# Reshaping a nanobody against a Comamonadaceae lipoprotein

The target was a predicted lipoprotein from Comamonadaceae with a conserved Yx(FWY)xxD motif, and the sequence used may be one domain of it.

Target sequence: MKIRLIPTLALSLLALASTFSQADMAVKGSAGLMVNSTGMTVYTFDKDVAGSGKSTCNGPCLTLWPAVMATADAKPQGDLSIVTRDDGGKQWAYKGKPLYLYSADGKPGDKMGDNFKDVWHVIKF

Starting nanobody, 124 residues: QVQLVESGGGLVQAGGSLRLSCAASRRGLRIVLMAWFRQAPGKEREFVAKILLIVGRTTYGDSVKGRFTISRDKGKNTVYLQMDSLKPEDTAVYYCAALAFDPDDTDGNFDYYWGQGTQVTVSS

Co-folded model of the target and the binder:
Amino acid sequence: MKIRLIPTLALSLLALASTFSQADMAVKGSAGLMVNSTGMTVYTFDKDVAGSGKSTCNGPCLTLWPAVMATADAKPQGDLSIVTRDDGGKQWAYKGKPLYLYSADGKPGDKMGDNFKDVWHVIKF
Amino acid sequence: QVQLVESGGGLVQAGGSLRLSCAASRRGLRIVLMAWFRQAPGKEREFVAKILLIVGRTTYGDSVKGRFTISRDKGKNTVYLQMDSLKPEDTAVYYCAALAFDPDDTDGNFDYYWGQGTQVTVSS
Repeated sequence: MKIRLIPTLALSLLALASTFSQADMAVKGSAGLMVNSTGMTVYTFDKDVAGSGKSTCNGPCLTLWPAVMATADAKPQGDLSIVTRDDGGKQWAYKGKPLYLYSADGKPGDKMGDNFKDVWHVIKF
Repeated sequence: QVQLVESGGGLVQAGGSLRLSCAASRRGLRIVLMAWFRQAPGKEREFVAKILLIVGRTTYGDSVKGRFTISRDKGKNTVYLQMDSLKPEDTAVYYCAALAFDPDDTDGNFDYYWGQGTQVTVSS
């Protein structure tokens, strides 16, 4: 790395990598809410224990609360981590809590699942 | 505790129509979604249509889209399947299903409940 340009280039490469990572984030903040890559509101479920590595919404529950799925090559970043579901699928988690969508939300900005049974919640900043 | 009773099945000629009904009775459970499935002899059960009751949003299987319409009575736990332009391939036992939960159960568990089915036979 020598040539002193190499350290500068490395910093530029890190900036480029950061730019690519930010553009491809599967879960992000928008208008004070955490949303998925298409702007749909994501939710946590109070029965999920943060950091346990387990998702408790399975089977019929997923019909109403689809999991926010991660790709096989997804990597943890910041407060975002990945849990392996009982069926082997990868699911995004925020601060150790698995993330879900809500089937009745029809467009970005909908948050119809907030406080469902007082155990499903949006994530606010 | 959700009981589903289908009605309206029968024999109809190709090109005809039938209207299925599914009445849900519930005790202590809240129904969030109702659906129709069908199973032809020797085949696996196939999704036909569903309706999310809170918002009324409907979804259809590709084989019935444009020909079948799911609807509900507002204020009742009754859904209907209007089947138009029927084909022999629509011959099956049609099942009503409901996704429900106990509002007093803080665990948030959901279960599917199934009717006994009603036979639809479309002759050529």

Every structure and outcome here was computed, so each statement about binding is a prediction and none is a measurement. Numbering runs sequentially along each chain and follows no antibody scheme.

Let's begin with the site. On one side, the target offered a short helical patch, P60, C61, T63 and L64, with W65 just beyond. The nanobody covered it with V32 from CDR1 and L99, F110 and Y112 from CDR3. Its CDR2 residues L52, V55 and R57 met the target's loops at S103, A104 and M112. Finally, the binder's F101 lay against target F116 and K117, while the backbone of its D102 and D105 hydrogen-bonded to that lysine.

A script chose the mutations. Each variant was built on the best design so far, the incumbent, and compared with it.

## 1. Positions 54, 110 and 112

We start with I to L at position 54, F to L at position 110 and Y to R at position 112. Predicted binding was reduced, and the starting design stayed the incumbent.

The variant could not be placed reliably, so we have only the old contacts. The binder's I54 had been peripheral, but F110 had covered target P60, C61, L64, W65 and F116, and Y112 had touched target P60 and hydrogen-bonded to T63. Removing both rings may have left that largely nonpolar patch poorly covered.

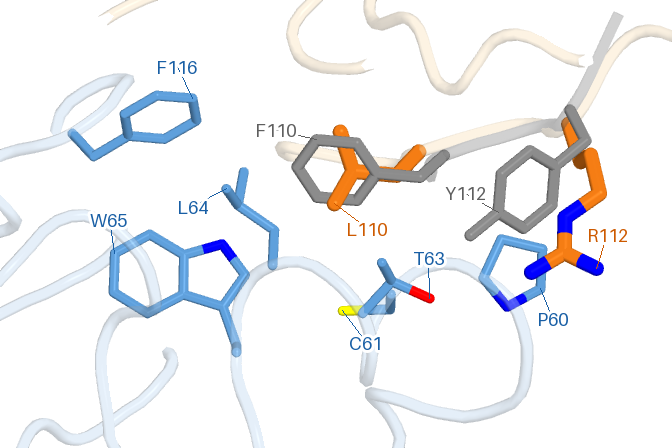
F to L at position 110 and Y to R at position 112 near target P60, T63, L64 and W65, with old side chains gray, new ones orange and target residues blue. The close-ups each come from a single predicted structure, whose polar contacts are dashed; a bond that most other predictions lack is treated as absent in the text.

## 2. Positions 106, 107 and 112

With T to M at position 106, D to Y at position 107 and Y to L at position 112, predicted binding was essentially unchanged. The incumbent held.

Two marginal binder residues became engaged. M106 rested on target V119 and made a backbone hydrogen bond to K117, while Y107 reached target D46, K47 and V119. However, the binder's D102 lost its bond to target K117, and L112 kept target P60 but had no hydroxyl for T63. Gains and losses may simply have cancelled.

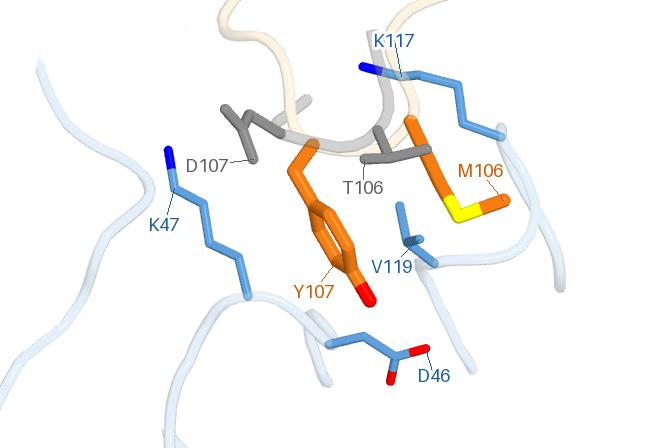
D to Y at position 107 and T to M at position 106, with target D46, K47, K117 and V119.

## 3. Positions 32, 101 and 109

Next came V to I at position 32, F to W at position 101 and N to Y at position 109. These reduced predicted binding and were dropped.

No dependable model of the complex emerged. Previously, the binder's V32 had touched target L64, F101 had lain on target F116 and K117, and N109 had only grazed target K47. Every replacement was larger, so crowding is plausible, although we cannot locate it.

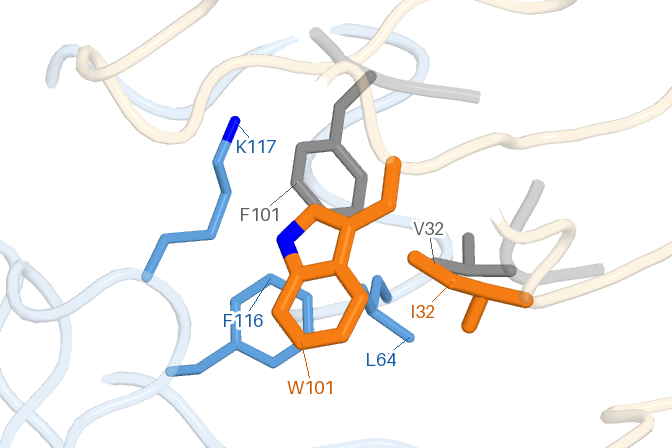
F to W at position 101 and V to I at position 32, with target L64, F116 and K117.

## 4. Positions 32 and 108

This variant paired V to D at position 32 with G to F at position 108. Predicted binding improved, making it the new incumbent.

The binder's D32 kept the contact with target L64 and added a salt bridge to K117, pairing its negative charge with the lysine's positive one. At position 108, where glycine had offered almost nothing, a ring now lay against target K47 and T56. The backbone bonds to target K117 from binder D102 and D105 gave way to one from F101. Either mutation, or both, could account for the gain.

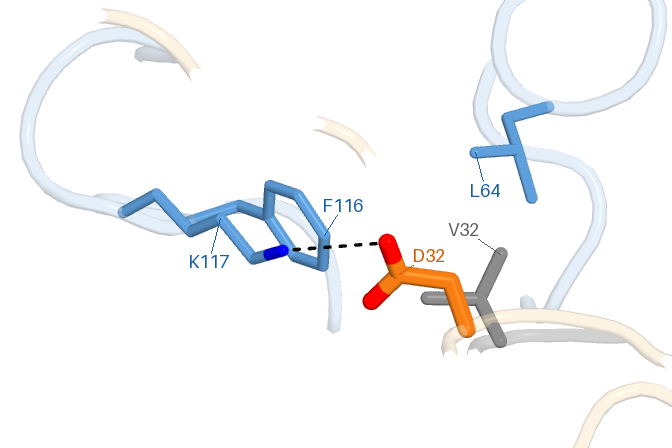
V to D at position 32, with target L64, F116 and K117.

## 5. Positions 52, 57 and 108

Now consider L to I at position 52, R to G at position 57 and F to L at position 108. Predicted binding was reduced, so none was carried forward.

The binder's R57 had hydrogen-bonded to the backbone of target S103 and A104, and glycine, with no side chain, made no lasting contact. The new I52 kept target S103 but lost A104, and L108 kept target K47 but lost T56. The missing arginine bonds are a reasonable suspect, though contact thinned at every mutated position.

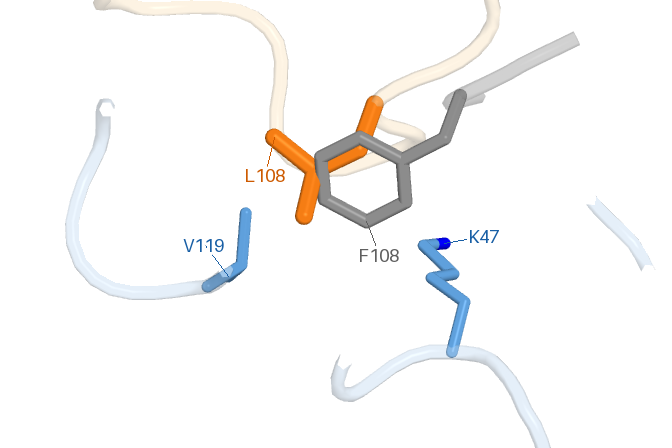
F to L at position 108 near target K47 and V119, with the old binder laid onto the new pose.

## 6. Positions 55 and 99

For V to D at position 55 with L to T at position 99, predicted binding was sharply reduced. The incumbent stayed.

The binder's V55 had sat on target A104 and M112, and L99 on target P60 and L64. Both mutations brought polar groups to nonpolar partners, which could mean shedding water with nothing gained in return. Without a trustworthy pose, that remains an inference.

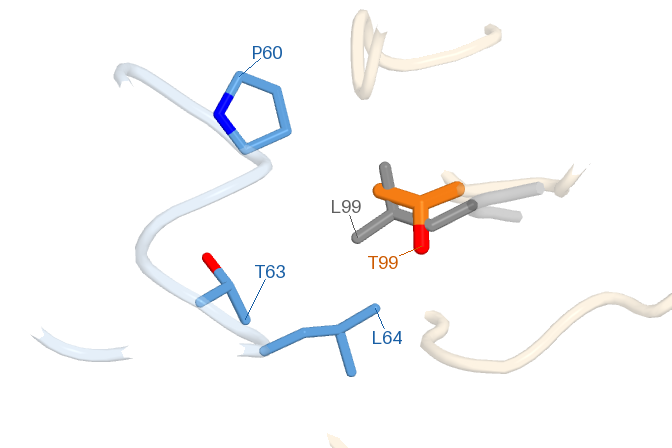
L to T at position 99, with target P60, T63 and L64.

## 7. Positions 33 and 110

L to V at position 33 and F to Y at position 110 together reduced predicted binding, and both were discarded.

The shorter V33 of the binder still touched target T63 but no longer L64. Its Y110 lay on target C61 and L64, where phenylalanine had covered P60 and C61. Farther away, target K117 lost its salt bridge with binder D32 and its backbone bond with binder F101. Small mutations may thus have disturbed a neighbouring anchor.

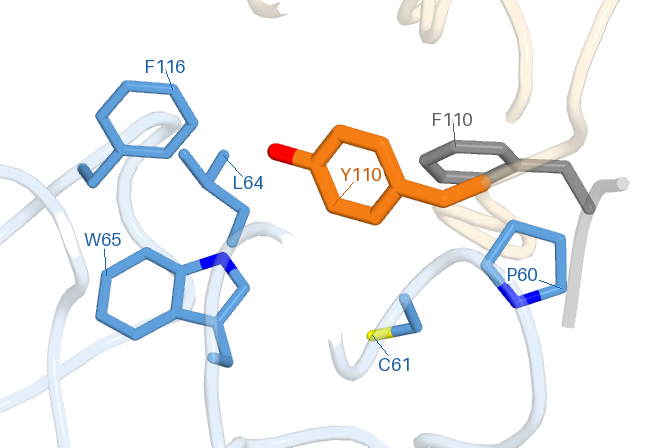
F to Y at position 110 near target P60, C61, L64 and W65, with the old binder laid onto the new pose.

## 8. Positions 54, 101 and 110

Here we had I to N at position 54, F to L at position 101 and F to T at position 110. Predicted binding was greatly improved, and this variant took over as incumbent.

The binder's N54 hydrogen-bonded to target Y102, which isoleucine had only brushed. L101 gave up the old ring's packing on target F45, F116 and K117, settled against C61 and kept its backbone bond to K117. T110 stayed on target C61 and added a hydrogen bond to the backbone of N58. Small polar side chains with well-placed partners may have suited this surface better than bulk, but the credit belongs to the whole set.

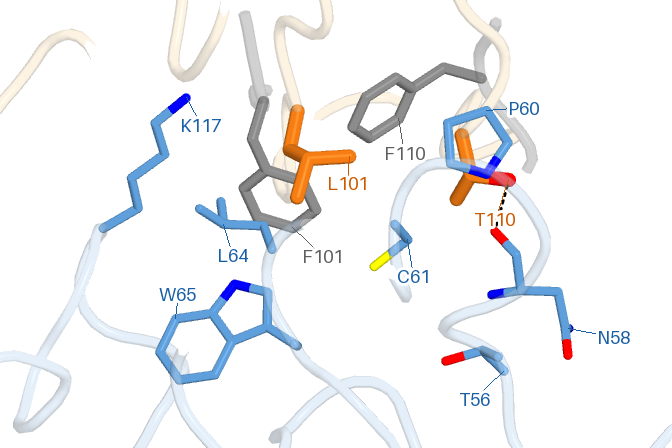
F to L at position 101 and F to T at position 110, with target N58, P60, C61 and K117.

## 9. Positions 54, 110 and 111

The mutations were N to I at position 54, T to Y at position 110 and D to Y at position 111. Predicted binding was strongly reduced, leaving the incumbent in place.

The binder's bonds from position 54 to target Y102 and from position 110 to target N58 disappeared. Y110 spread over target P60, C61, L64 and W65 and hydrogen-bonded to W65, while position 111 remained marginal. The pose shifted, and binder D32 lost its salt bridge to target K117. Broader packing apparently did not make up for the lost polar contacts.

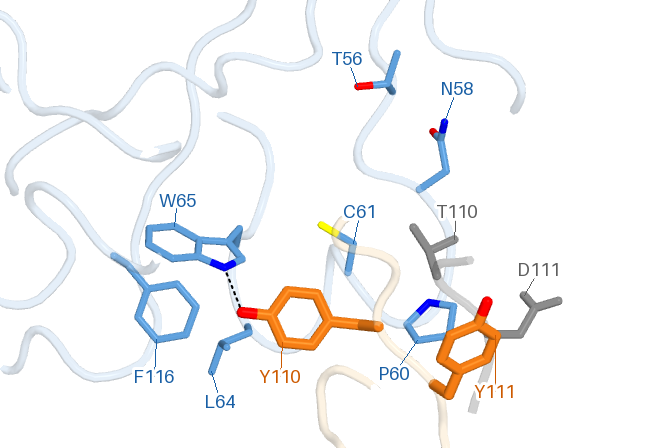
T to Y at position 110 and D to Y at position 111, with target N58, P60, C61, L64 and W65.

## 10. Positions 30, 50 and 52

R to M at position 30, K to N at position 50 and L to I at position 52 improved predicted binding. All were carried into a new incumbent.

The binder's M30 traded a backbone bond to target K117 for packing on F116, a natural partner for methionine. N50 largely withdrew from target T63, and I52 added target L64 to its contacts with S103 and A104. Better nonpolar fit may have helped, as might shedding positive charge. Notice that the same isoleucine appeared in variant 5, in different company and with the opposite outcome.

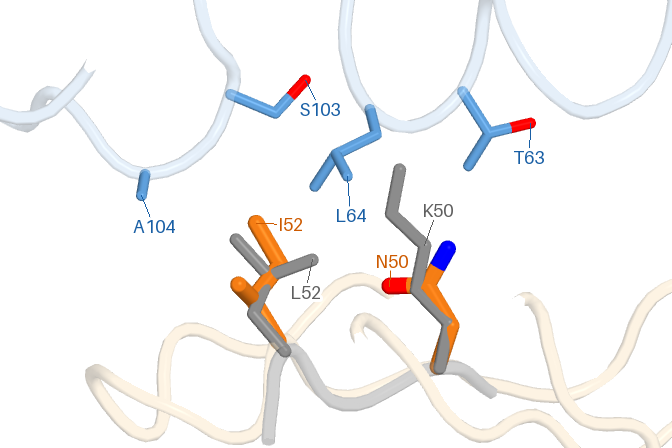
L to I at position 52 and K to N at position 50, with target T63, L64, S103 and A104.

## 11. Positions 50 and 99

With N to K at position 50 and L to V at position 99, predicted binding was heavily reduced. Neither mutation was kept.

The binder's restored K50 touched target T63 and hydrogen-bonded to its backbone, and V99 still met target P60. These contacts do not explain the drop. Valine is shorter and branches nearer the backbone than leucine, as does the threonine of variant 6, so position 99 may prefer leucine's shape.

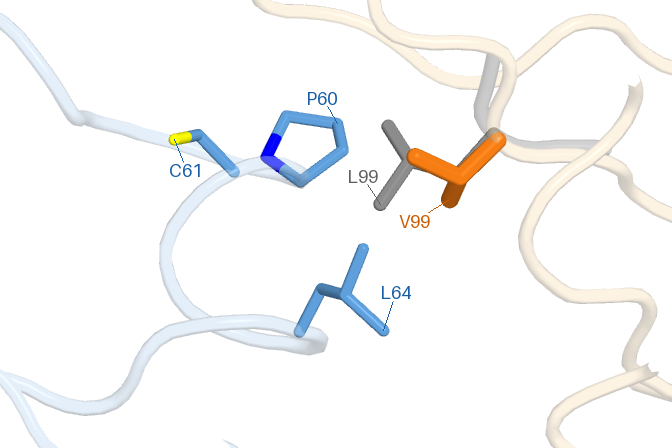
L to V at position 99, with target P60, C61 and L64.

## 12. Positions 55 and 110

Combining V to G at position 55 with T to Y at position 110 left predicted binding about unchanged, and the incumbent remained.

The binder's G55 lost target A104 and scarcely reached M112, but neighbouring N54 gained a hydrogen bond to the backbone of that methionine. Y110 exchanged the bond to target N58 for packing on L64, while staying on C61. Compensation seems possible. Evidently, neither valine at 55 nor threonine at 110 was indispensable in the models.

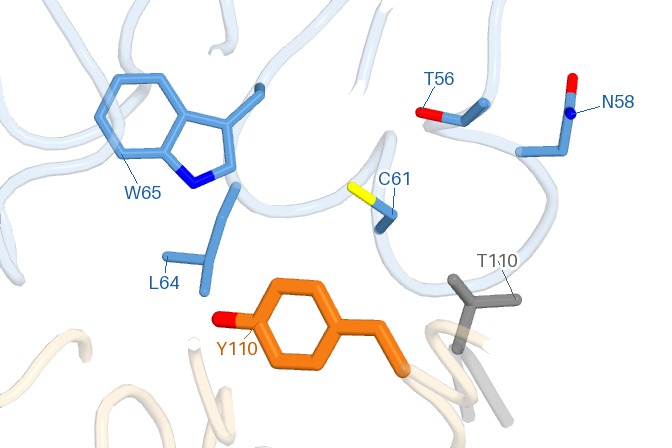
T to Y at position 110, with target N58, C61, L64 and W65.

## 13. Positions 55, 111 and 112

Then came V to Y at position 55, D to E at position 111 and Y to R at position 112. The reduction in predicted binding was large, and the variant was set aside.

Locally, things looked attractive. The binder's Y55 touched target Y102, A104 and M112 and bonded to the M112 backbone. R112 kept target P60 and bonded to T63, while E111 made no lasting contact. But binder R57 lost its bond to target S103, and binder T110 its bond to target N58. Accommodating the new side chains may have displaced existing anchors.

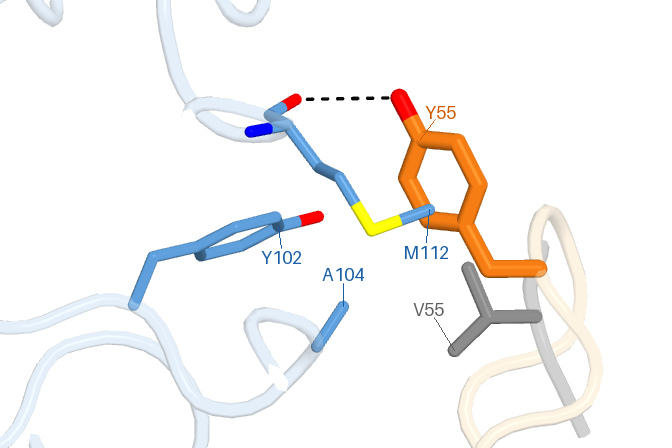
V to Y at position 55, with target Y102, A104 and M112.

## 14. Positions 110, 111 and 112

Predicted binding was reduced by T to Y at position 110, D to K at position 111 and Y to M at position 112, so the incumbent stood.

The binder's Y110 covered target P60, C61 and L64 but gave up the bond to N58. K111 stayed at the fringe, and M112 kept the contact with target P60. Elsewhere, binder R57 lost its bond to target S103, and binder L101 left target C61. Since Y110 was tolerated in variant 12, its neighbours may have contributed here.

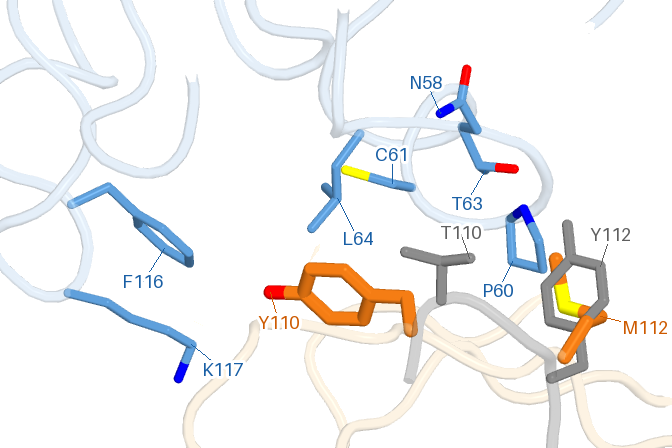
T to Y at position 110 and Y to M at position 112, with target N58, P60, C61 and L64.

## 15. Positions 57 and 112

This time R to Y at position 57 accompanied Y to F at position 112. Predicted binding was reduced, and the incumbent was retained.

The binder's F112 still rested on target P60. Y57 lay against target A104 but did not reproduce arginine's hydrogen bonds to the S103 and A104 backbone. Together with variant 5, this suggests that the loop favours arginine's long reach and multiple hydrogen-bond donors.

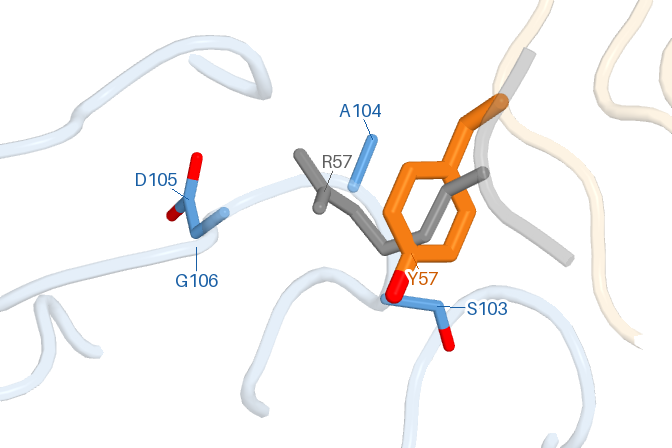
R to Y at position 57, with target S103, A104, D105 and G106.

## 16. Positions 101 and 112

L to I at position 101 with Y to L at position 112 reduced predicted binding markedly, and neither was adopted.

The binder's I101 kept the backbone bond to target K117 but lost C61, while L112 still touched target P60. Isoleucine's different branching may have fitted poorly. However, variant 12 lost the same C61 contact with no net penalty, so the contacts alone do not account for so large a fall.

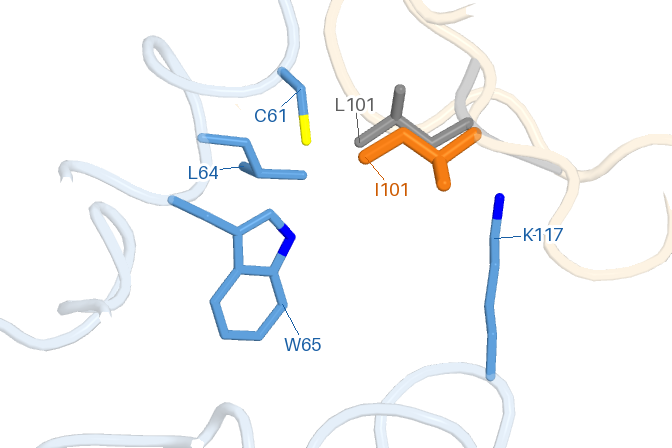
L to I at position 101, with target C61, L64, W65 and K117.

## The best design and what the target favours

The best design was variant 10, which accumulated the mutations of variants 4, 8 and 10. Its interface was modelled with confidence, and its predicted binding was greatly improved over the start.

Final sequence: QVQLVESGGGLVQAGGSLRLSCAASRRGLMIDLMAWFRQAPGKEREFVANIILNVGRTTYGDSVKGRFTISRDKGKNTVYLQMDSLKPEDTAVYYCAALALDPDDTDFNTDYYWGQGTQVTVSS

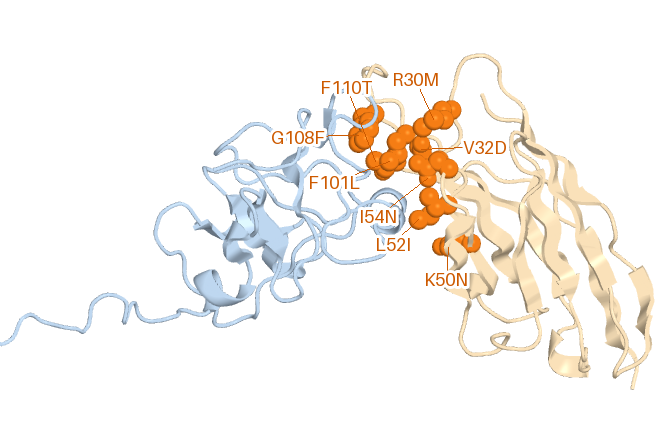
The whole final complex, with the target pale blue, the binder pale orange and side chains that differ from the start as orange spheres.

So what should we take away? Mutations always came in groups, so each preference is an inference.

Around target K117, the predictions favoured an acidic side chain at binder position 32 and a backbone hydrogen bond from position 101. Nearby, the binder's M30 covered target F116, its F108 lay on target F45 and K47, and its P103 met target K47, K117 and V119.

On the target's helical patch, they favoured moderate nonpolar side chains, with binder L99 on P60, L101 on C61 and I52 on L64. Binder Y112 also lay on target P60, and no variant replacing it improved. At position 110, a small hydroxyl side chain reached the target's N58 backbone, although tyrosine was tolerated in one setting.

Along the target's loops, they favoured binder N54 for bonding to Y102, R57 for the backbone of S103 and A104, and a small, uncharged residue at position 55 beside M112.

The predictions argued against shortening L99, replacing R57, putting charge or bulk at position 55, and assuming that isoleucine can stand in for L101. Above all, they did not reward extra contact for its own sake: larger side chains often touched more of this target while established hydrogen bonds disappeared.